Side-chain swaps in a minibinder against methionine sulfoxide reductase MsrB

The binder covers a surface of peptide methionine sulfoxide reductase MsrB formed mainly by loops and the strands between them. The strands present aromatic and basic side chains, while the loops supply prolines, methionines, a tryptophan and several small polar residues.

Target sequence: MTQKTSKTDTQWREQLSPEAYRVTRKAGTEPPFTGKYYDHKASGLYRCICCGASLFSSDHKYDSGSGWPSYWQPVDEQAVTEHTDRSLMMKRVEVRCASCDAHLGHVFNDGPHPTGLRYCINSAALDFEPSGAKSPDPDHRG

The starting design is a 68-residue minibinder whose first helix makes most of the interface, while its second helix lies against a leucine- and methionine-bearing loop of the target.

Starting sequence: QEAERRRRRRRARRRVRRALYDLAFWLDWLKQQEHDARFRPRRRIYRYLYRRFMRRYFRLRRLLRRLQ

Backbone model:
């Protein structure tokens, strides 16, 4: 179990843009094809907009053809948590940031090799950190 | 022949299930817009769109059952 970032709802509201707050703290959904990252292809790391935890890598991002950014896995198994969601008379699996419980989106089993998974994530929950120029895989985050 | 028919059915099920997943995100968003609308005419537009998308959702659900 990872450590949780603890802030009050008021603190989150003051820190986040209204859209980021609505998505991450009130489990909102961004409109399809409007977010910053659904067609974003740059190399780098997608961090939680709330707490800065590493969530997804460009190495795992793929073009699903949906209106939301898609990843076939998180950076590691402990980056996110999964929660059953039975809305719409369909079982879905909600994905949250393991560190601060930010709502991120859902994961589905219609993704590509190797995992077969599609993490369908709201851009408003993510903050992209580009890779350094031609940086292979060093610990450049510090 | 029978194996090929099973493969085609599996592909069709995957496509329909994917459409249902994406439609669920649309429905989530539309419901929020209906809830957040301050004015009755705007709320009614989102309610109308939600109902249209729900009809499509149920049509795809029926198709998925037929492809089982």
């Amino acid at each position: 179990m990872t450590q949780k970032t603890s802030k009050t709802d008021t603190q989150w509201r003051e820190q986040l843009s209204p859209e980021a707050y609505r998505v991450t703290r009130k489990a909102g959904t961004e409109p399809p094809f409007t977010g910053k990252y659904y067609d974003h292809k740059a190399s780098g790391l997608y961090r939680c907009i709330c707490c800065g935890a590493s969530l997804f890598s460009s190495d795992h991002k793929y073009d699903s053809g949906s209106g939301w950014p898609s990843y076939w896995q998180p950076v590691d198994e402990q980056a996110v948590t999964e929660h059953t969601d039975r809305s719409l008379m369909m079982k879905r699996v909600e994905v949250r940031c393991a560190s601060c419980d930010a709502h991120l989106g859902h994961v589905f089993n219609d993704g590509p090799h190797p995992t077969g998974l599609r993490y369908c994530i709201n851009s408003a929950a993510l903050d992209f950190e580009p890779s350094g120029a031609k940086s292979p895989d060093p610990d450049h985050r510090g | 022949q029978e194996a090929e028919r099973r493969r085609r059915r599996r592909r069709a099920r995957r496509r329909v299930r994917r459409a249902l997943y994406d439609l669920a995100f649309w429905l989530d968003w539309l419901k929020q817009q209906e809830h957040d609308a301050r004015f009755r005419p705007r709320r009614r537009i989102y309610r109308y769109l939600y109902r249209r998308f729900m009809r499509r959702y149920f049509r795809l659900r029926r198709l998925l059952r037929r492809l089982q």

All structures and outcomes here are computed, so each verdict describes the predicted quality of an interface and has not been tested by experiment. Each mutant is made from, and compared with, the best design so far, called the reference. Swaps always name binder residues.

1. Tyr21Trp, in the first helix, is computed to be unfavorable. The tyrosine rests against target Met90, Phe108 and Asp110 and hydrogen-bonds to Asn109, whereas the mutant cannot be placed reliably on the target. The larger indole may not fit the space that holds a single ring.

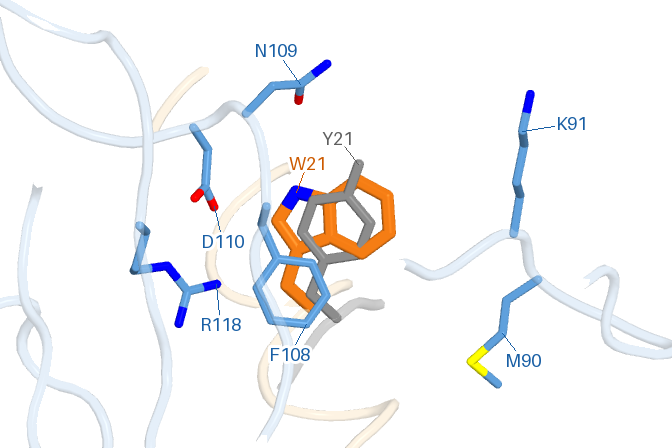
Tyr21Trp near target Met90, Phe108, Asn109 and Asp110, with the old side chain in gray, the new one in orange and target residues in blue. Dashes in these pictures mark polar contacts in a single prediction; some don't hold up in repeat predictions, and the text doesn't count them.

2. Asp28Pro is also computed to be unfavorable. The aspartate forms a salt bridge from the first helix to target Arg92, and with proline no dependable binding geometry emerges. Proline both removes the charge and tends to disrupt a helix, and this mutant cannot separate the two effects.

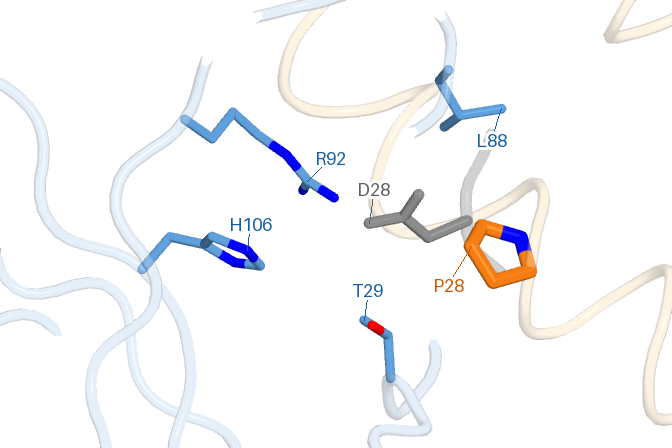
Asp28Pro with target Thr29, Leu88, Arg92 and His106.

3. Gln33Glu, further along the first helix, is computed to be strongly favorable. The glutamine has no lasting contact, but glutamate, of nearly the same shape, forms a salt bridge with Arg22 on a target helix. Packing also extends elsewhere: binder Phe25, Trp26 and Trp29 gain target Gly105, Trp68 and Pro32, respectively. The new charge pair plausibly anchors this part of the helix and seats its aromatic face more closely. This mutant becomes the reference.

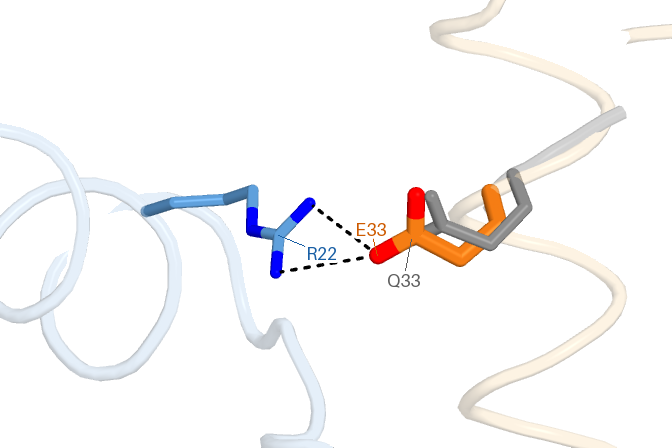
Gln33Glu with target Arg22.

4. In the second helix, Tyr57Phe is computed to be favorable. Removing the hydroxyl gives up a hydrogen bond to the backbone of target Leu88, while the ring stays against target Met90. A wholly nonpolar ring may suit this hydrophobic loop better, although the contacts alone do not explain the gain. The swap is carried forward.

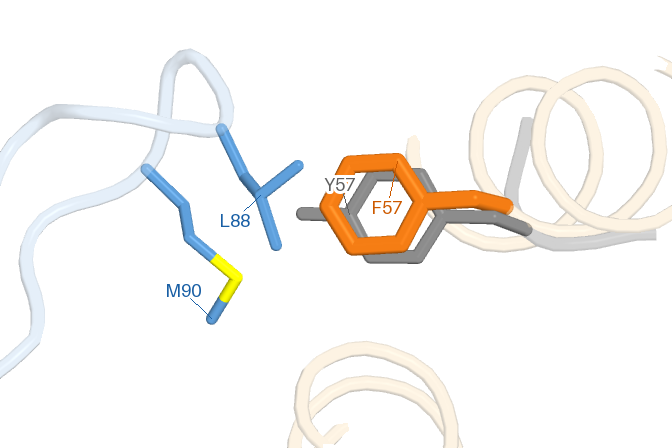
Tyr57Phe beside target Leu88 and Met90.

5. Arg18Phe, in the first helix, is computed to be favorable. The arginine hydrogen-bonds to the backbone of target Ser64 and pairs with Asp110, but it also presses against the like-charged target Arg118. Phenylalanine trades those polar interactions for packing against target Ser64, Ser66 and Arg118. Elsewhere, binder Tyr21 recovers its hydrogen bond to target Asn109, and binder Asp22 loses its salt bridge to target Arg118. The ring's fit against this patch may outweigh the lost charge pairs, and the swap joins the reference.

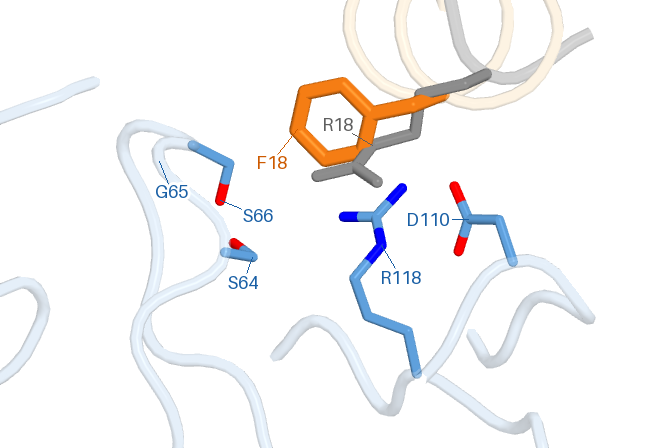
Arg18Phe among target Ser64, Ser66, Asp110 and Arg118.

6. Asp22Phe is computed to be strongly unfavorable. In the reference, this first-helix aspartate only grazes target Ser66, Gly67, Trp68 and Arg118, yet the mutant has no well-defined position on the target. Light contact need not mean spare room, and a phenyl ring probably crowds the adjacent target loop, though loss of the charge may also matter.

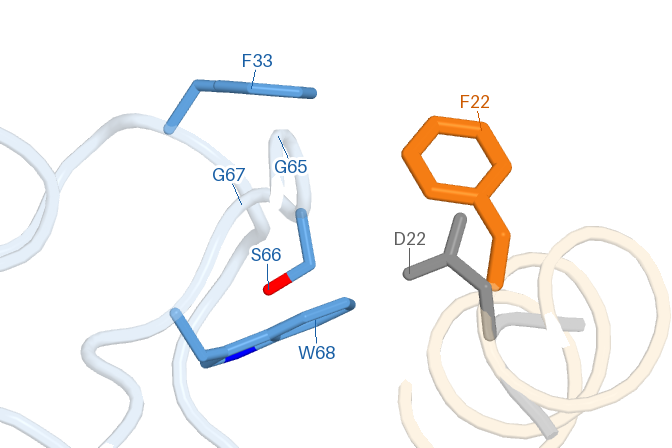
Asp22Phe, with the mutant laid onto the reference pose, near target Phe33, Ser66, Gly67 and Trp68.

7. The computed effect of Phe25Leu is neutral, so phenylalanine stays. At the center of the first helix's contact face, the ring meets target Thr29, Trp68, Gly105, His106, Phe108 and Cys120. Leucine no longer reaches Thr29 or Gly105 but keeps the rest, which suggests that a smaller hydrophobic side chain can supply the packing that matters here.

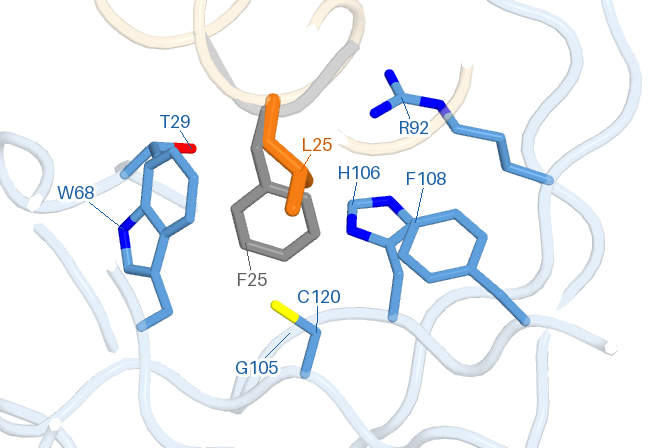
Phe25Leu with target Thr29, Trp68, Gly105, His106, Phe108 and Cys120.

8. Phe18Lys is likewise computed to be neutral and is not kept. In place of the ring's packing, lysine hydrogen-bonds to the backbone of target Ser64 and lies against Ser64 and Asp110, close to the positive Arg118. Binder Asp22 also regains its salt bridge to that target arginine. Since lysine matches phenylalanine, positive charge alone cannot explain why arginine does less well at this position.

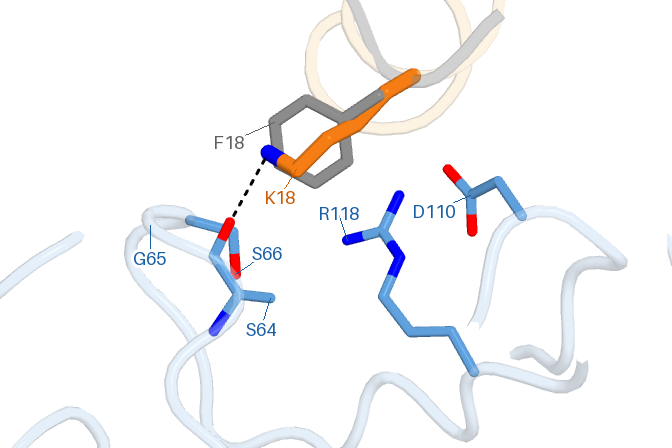
Phe18Lys among target Ser64, Ser66, Asp110 and Arg118.

9. Phe58Tyr, in the second helix, is computed to make no appreciable difference. Either ring lies against target Met89, and the added hydroxyl finds no partner on the target. The reference keeps phenylalanine.

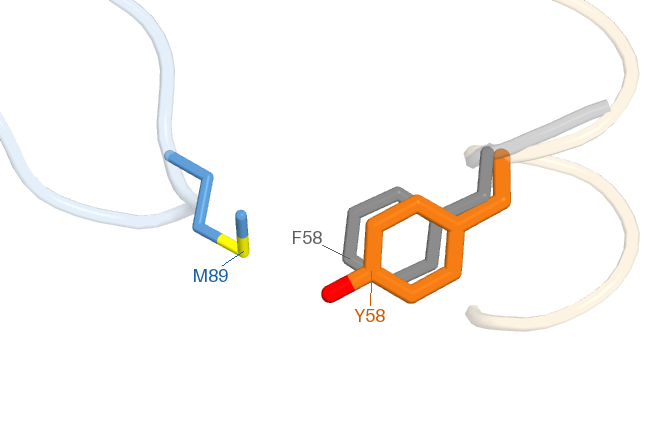
Phe58Tyr beside target Met89.

10. Trp29Arg is computed to be highly unfavorable. From the first helix, the tryptophan covers target Thr29, Pro31 and Pro32. Arginine lies along target Thr29, Glu30 and Pro31, hydrogen-bonds to the Thr29 backbone and forms a salt bridge with Glu19, but it comes close to the like-charged target Arg22. Binder Arg61 also loses its hydrogen bond to the backbone of target Met89. Aromatic rings stack well on prolines, and the new polar contacts apparently cannot offset the loss of that packing together with the added repulsion.

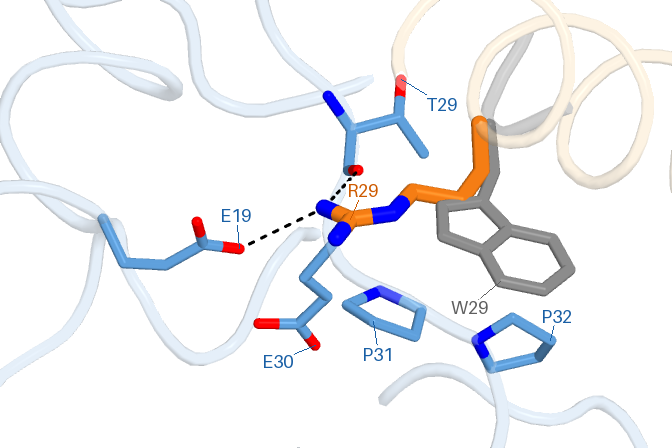
Trp29Arg with target Glu19, Thr29, Glu30, Pro31 and Pro32.

11. For Asp28Ala, the computed outcome is strongly unfavorable. The aspartate touches target Thr29 and pairs with target Arg92, and the alanine mutant yields no trustworthy model of the complex. Alanine suits a helix, so backbone disruption is an unlikely cause. Taken with the proline mutant, this points to a need for the aspartate side chain itself, probably for its salt bridge.

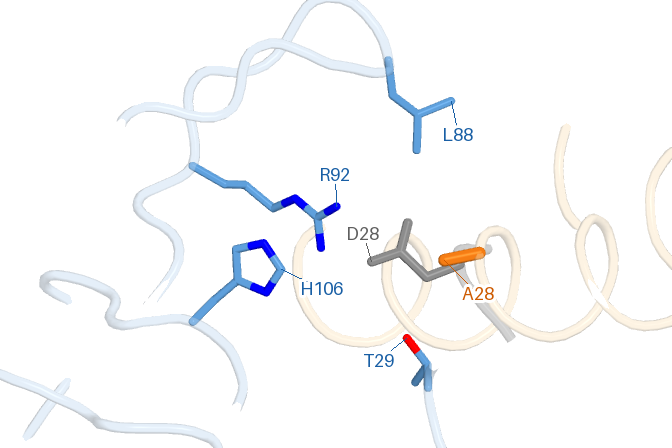
Asp28Ala with target Thr29, Leu88, Arg92 and His106.

12. Phe58Leu is computed to be neutral and is not adopted. Leucine loses the ring's contact with target Met89 and makes no stable one in its place. As phenylalanine, tyrosine and leucine all fare alike, this piece of packing seems to contribute little.

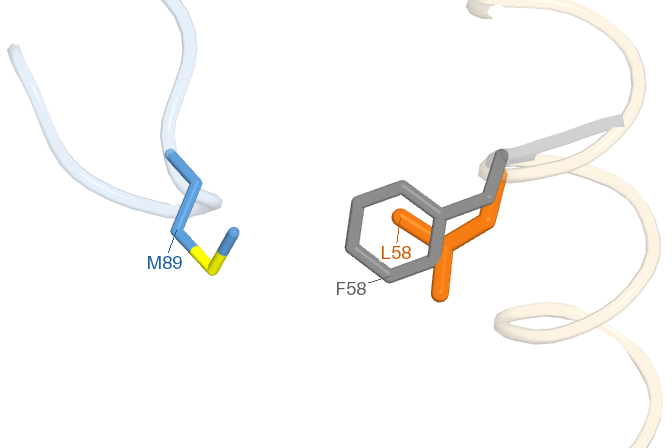
Phe58Leu beside target Met89.

13. With Tyr21Phe, the computed result is essentially unchanged, and tyrosine remains. The ring still sits against target Met90, Phe108 and Asp110. The hydrogen bond to target Asn109 disappears, as does the one from binder Arg61 to the backbone of target Met89. The ring therefore appears to matter more than its hydroxyl.

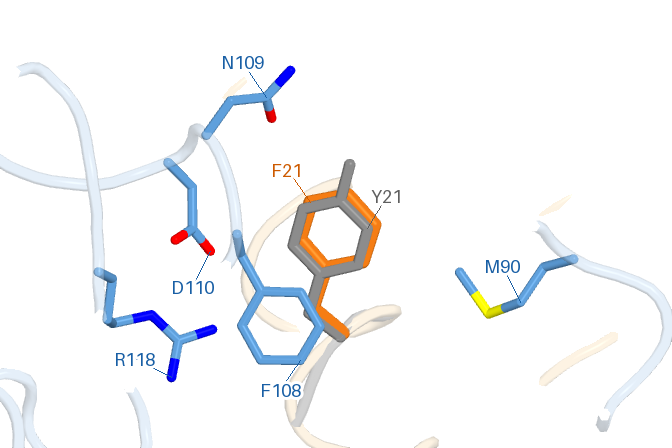
Tyr21Phe near target Met90, Phe108, Asn109 and Asp110.

14. Tyr50Phe, in the second helix, is computed to be neutral. The tyrosine only brushes target Leu88, and phenylalanine has no persistent contact, as might be expected at the rim of an interface. The reference is unchanged.

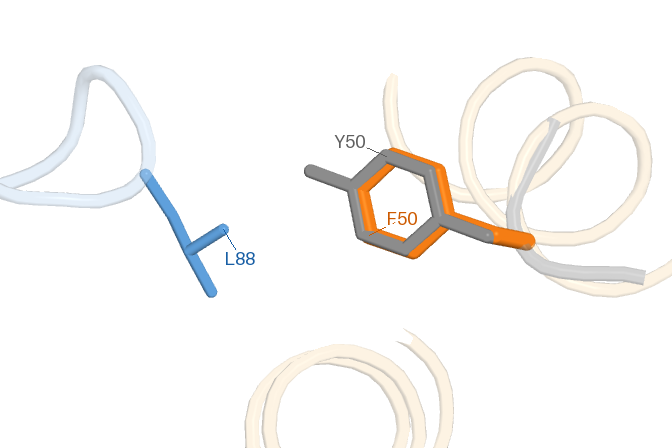
Tyr50Phe with target Leu88.

15. Phe18Asp is computed to be strongly unfavorable. Packing against target Ser64, Ser66 and Arg118 is lost, and the new carboxylate sits against the like-charged target Asp110. The salt bridge from binder Asp22 to target Arg118 returns but does not rescue the mutant. Because lysine also removes the ring and carries no penalty, repulsion between the acids is the likelier cause.

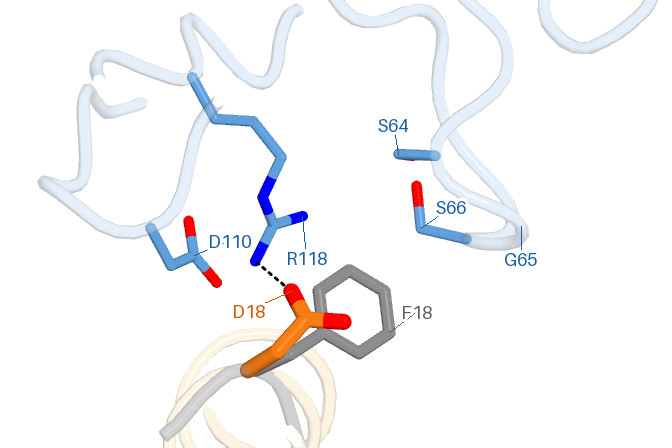
Phe18Asp among target Ser64, Ser66, Asp110 and Arg118.

16. Tyr21Arg is computed to be unfavorable by a wide margin. Like tyrosine, arginine contacts target Met90 and Phe108 and hydrogen-bonds to Asn109, and it adds a salt bridge to Asp110, while binder Phe25 loses touch with target Gly105. These contacts do not account for so large a decline. One possibility is that a flexible, charged chain fills this partly hydrophobic site less well than a six-membered ring.

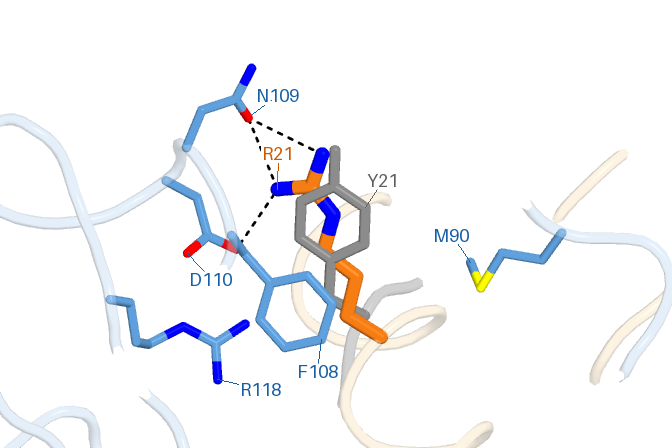
Tyr21Arg near target Met90, Phe108, Asn109 and Asp110.

17. Glu33Leu is computed to be unfavorable. The salt bridge to target Arg22 is lost, and leucine finds no steady partner. Glutamine and leucine both fall short of glutamate, which supports the inference that negative charge is what this position contributes.

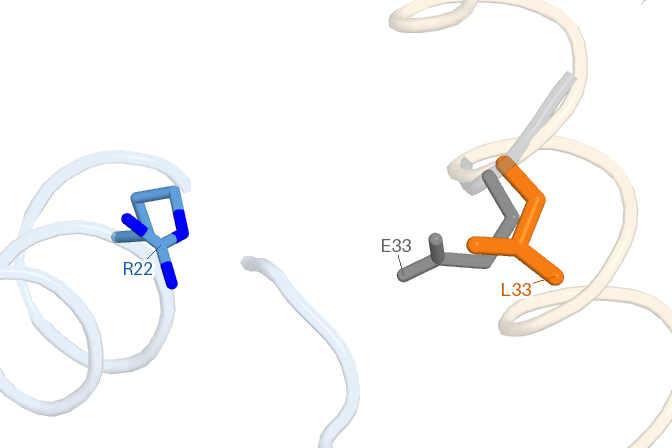
Glu33Leu with target Arg22.

The best design overall is mutant 5, which carries Gln33Glu, Tyr57Phe and Arg18Phe. It is computed to be far more favorable than the starting design, and its interface is predicted with confidence.

Final sequence: QEAERRRRRRRARRRVRFALYDLAFWLDWLKQEEHDARFRPRRRIYRYLYRRFMRRFFRLRRLLRRLQ

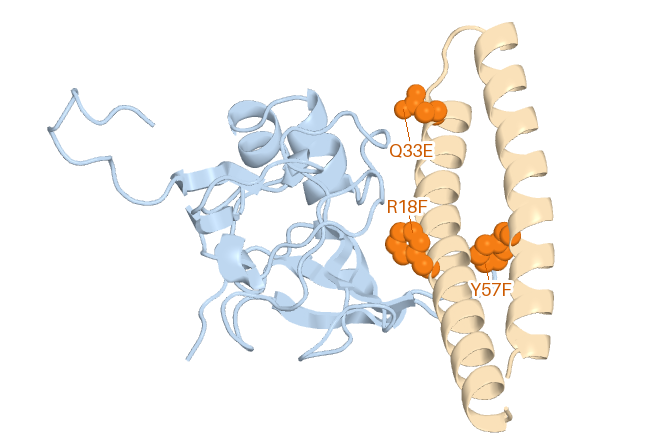
The whole final complex, with the target in pale blue, the binder in pale orange and the side chains that differ from the start as orange spheres.

On this surface of MsrB, the predictions favor a helix with a largely aromatic face and acids placed opposite target arginines. Binder Asp28 pairs with target Arg92 and binder Glu33 with target Arg22, and every uncharged alternative tried at those positions does worse. Binder position 21 favors tyrosine or phenylalanine against target Met90 and Phe108, and position 29 favors tryptophan over arginine against target Pro31 and Pro32. Binder position 25 accepts phenylalanine or leucine in the hollow around target Trp68, His106 and Phe108, while position 18 does equally well with phenylalanine or lysine. On the binder's second helix, phenylalanine is preferred to tyrosine at position 57, against target Met90, whereas positions 50 and 58 tolerate the swaps tried.

The predictions disfavor an acid at binder position 18, beside target Asp110, as well as a bulky ring at position 22 and tryptophan at position 21. They also disfavor arginine in place of the rings at binder positions 21 and 29, even though it gains a salt bridge in each case.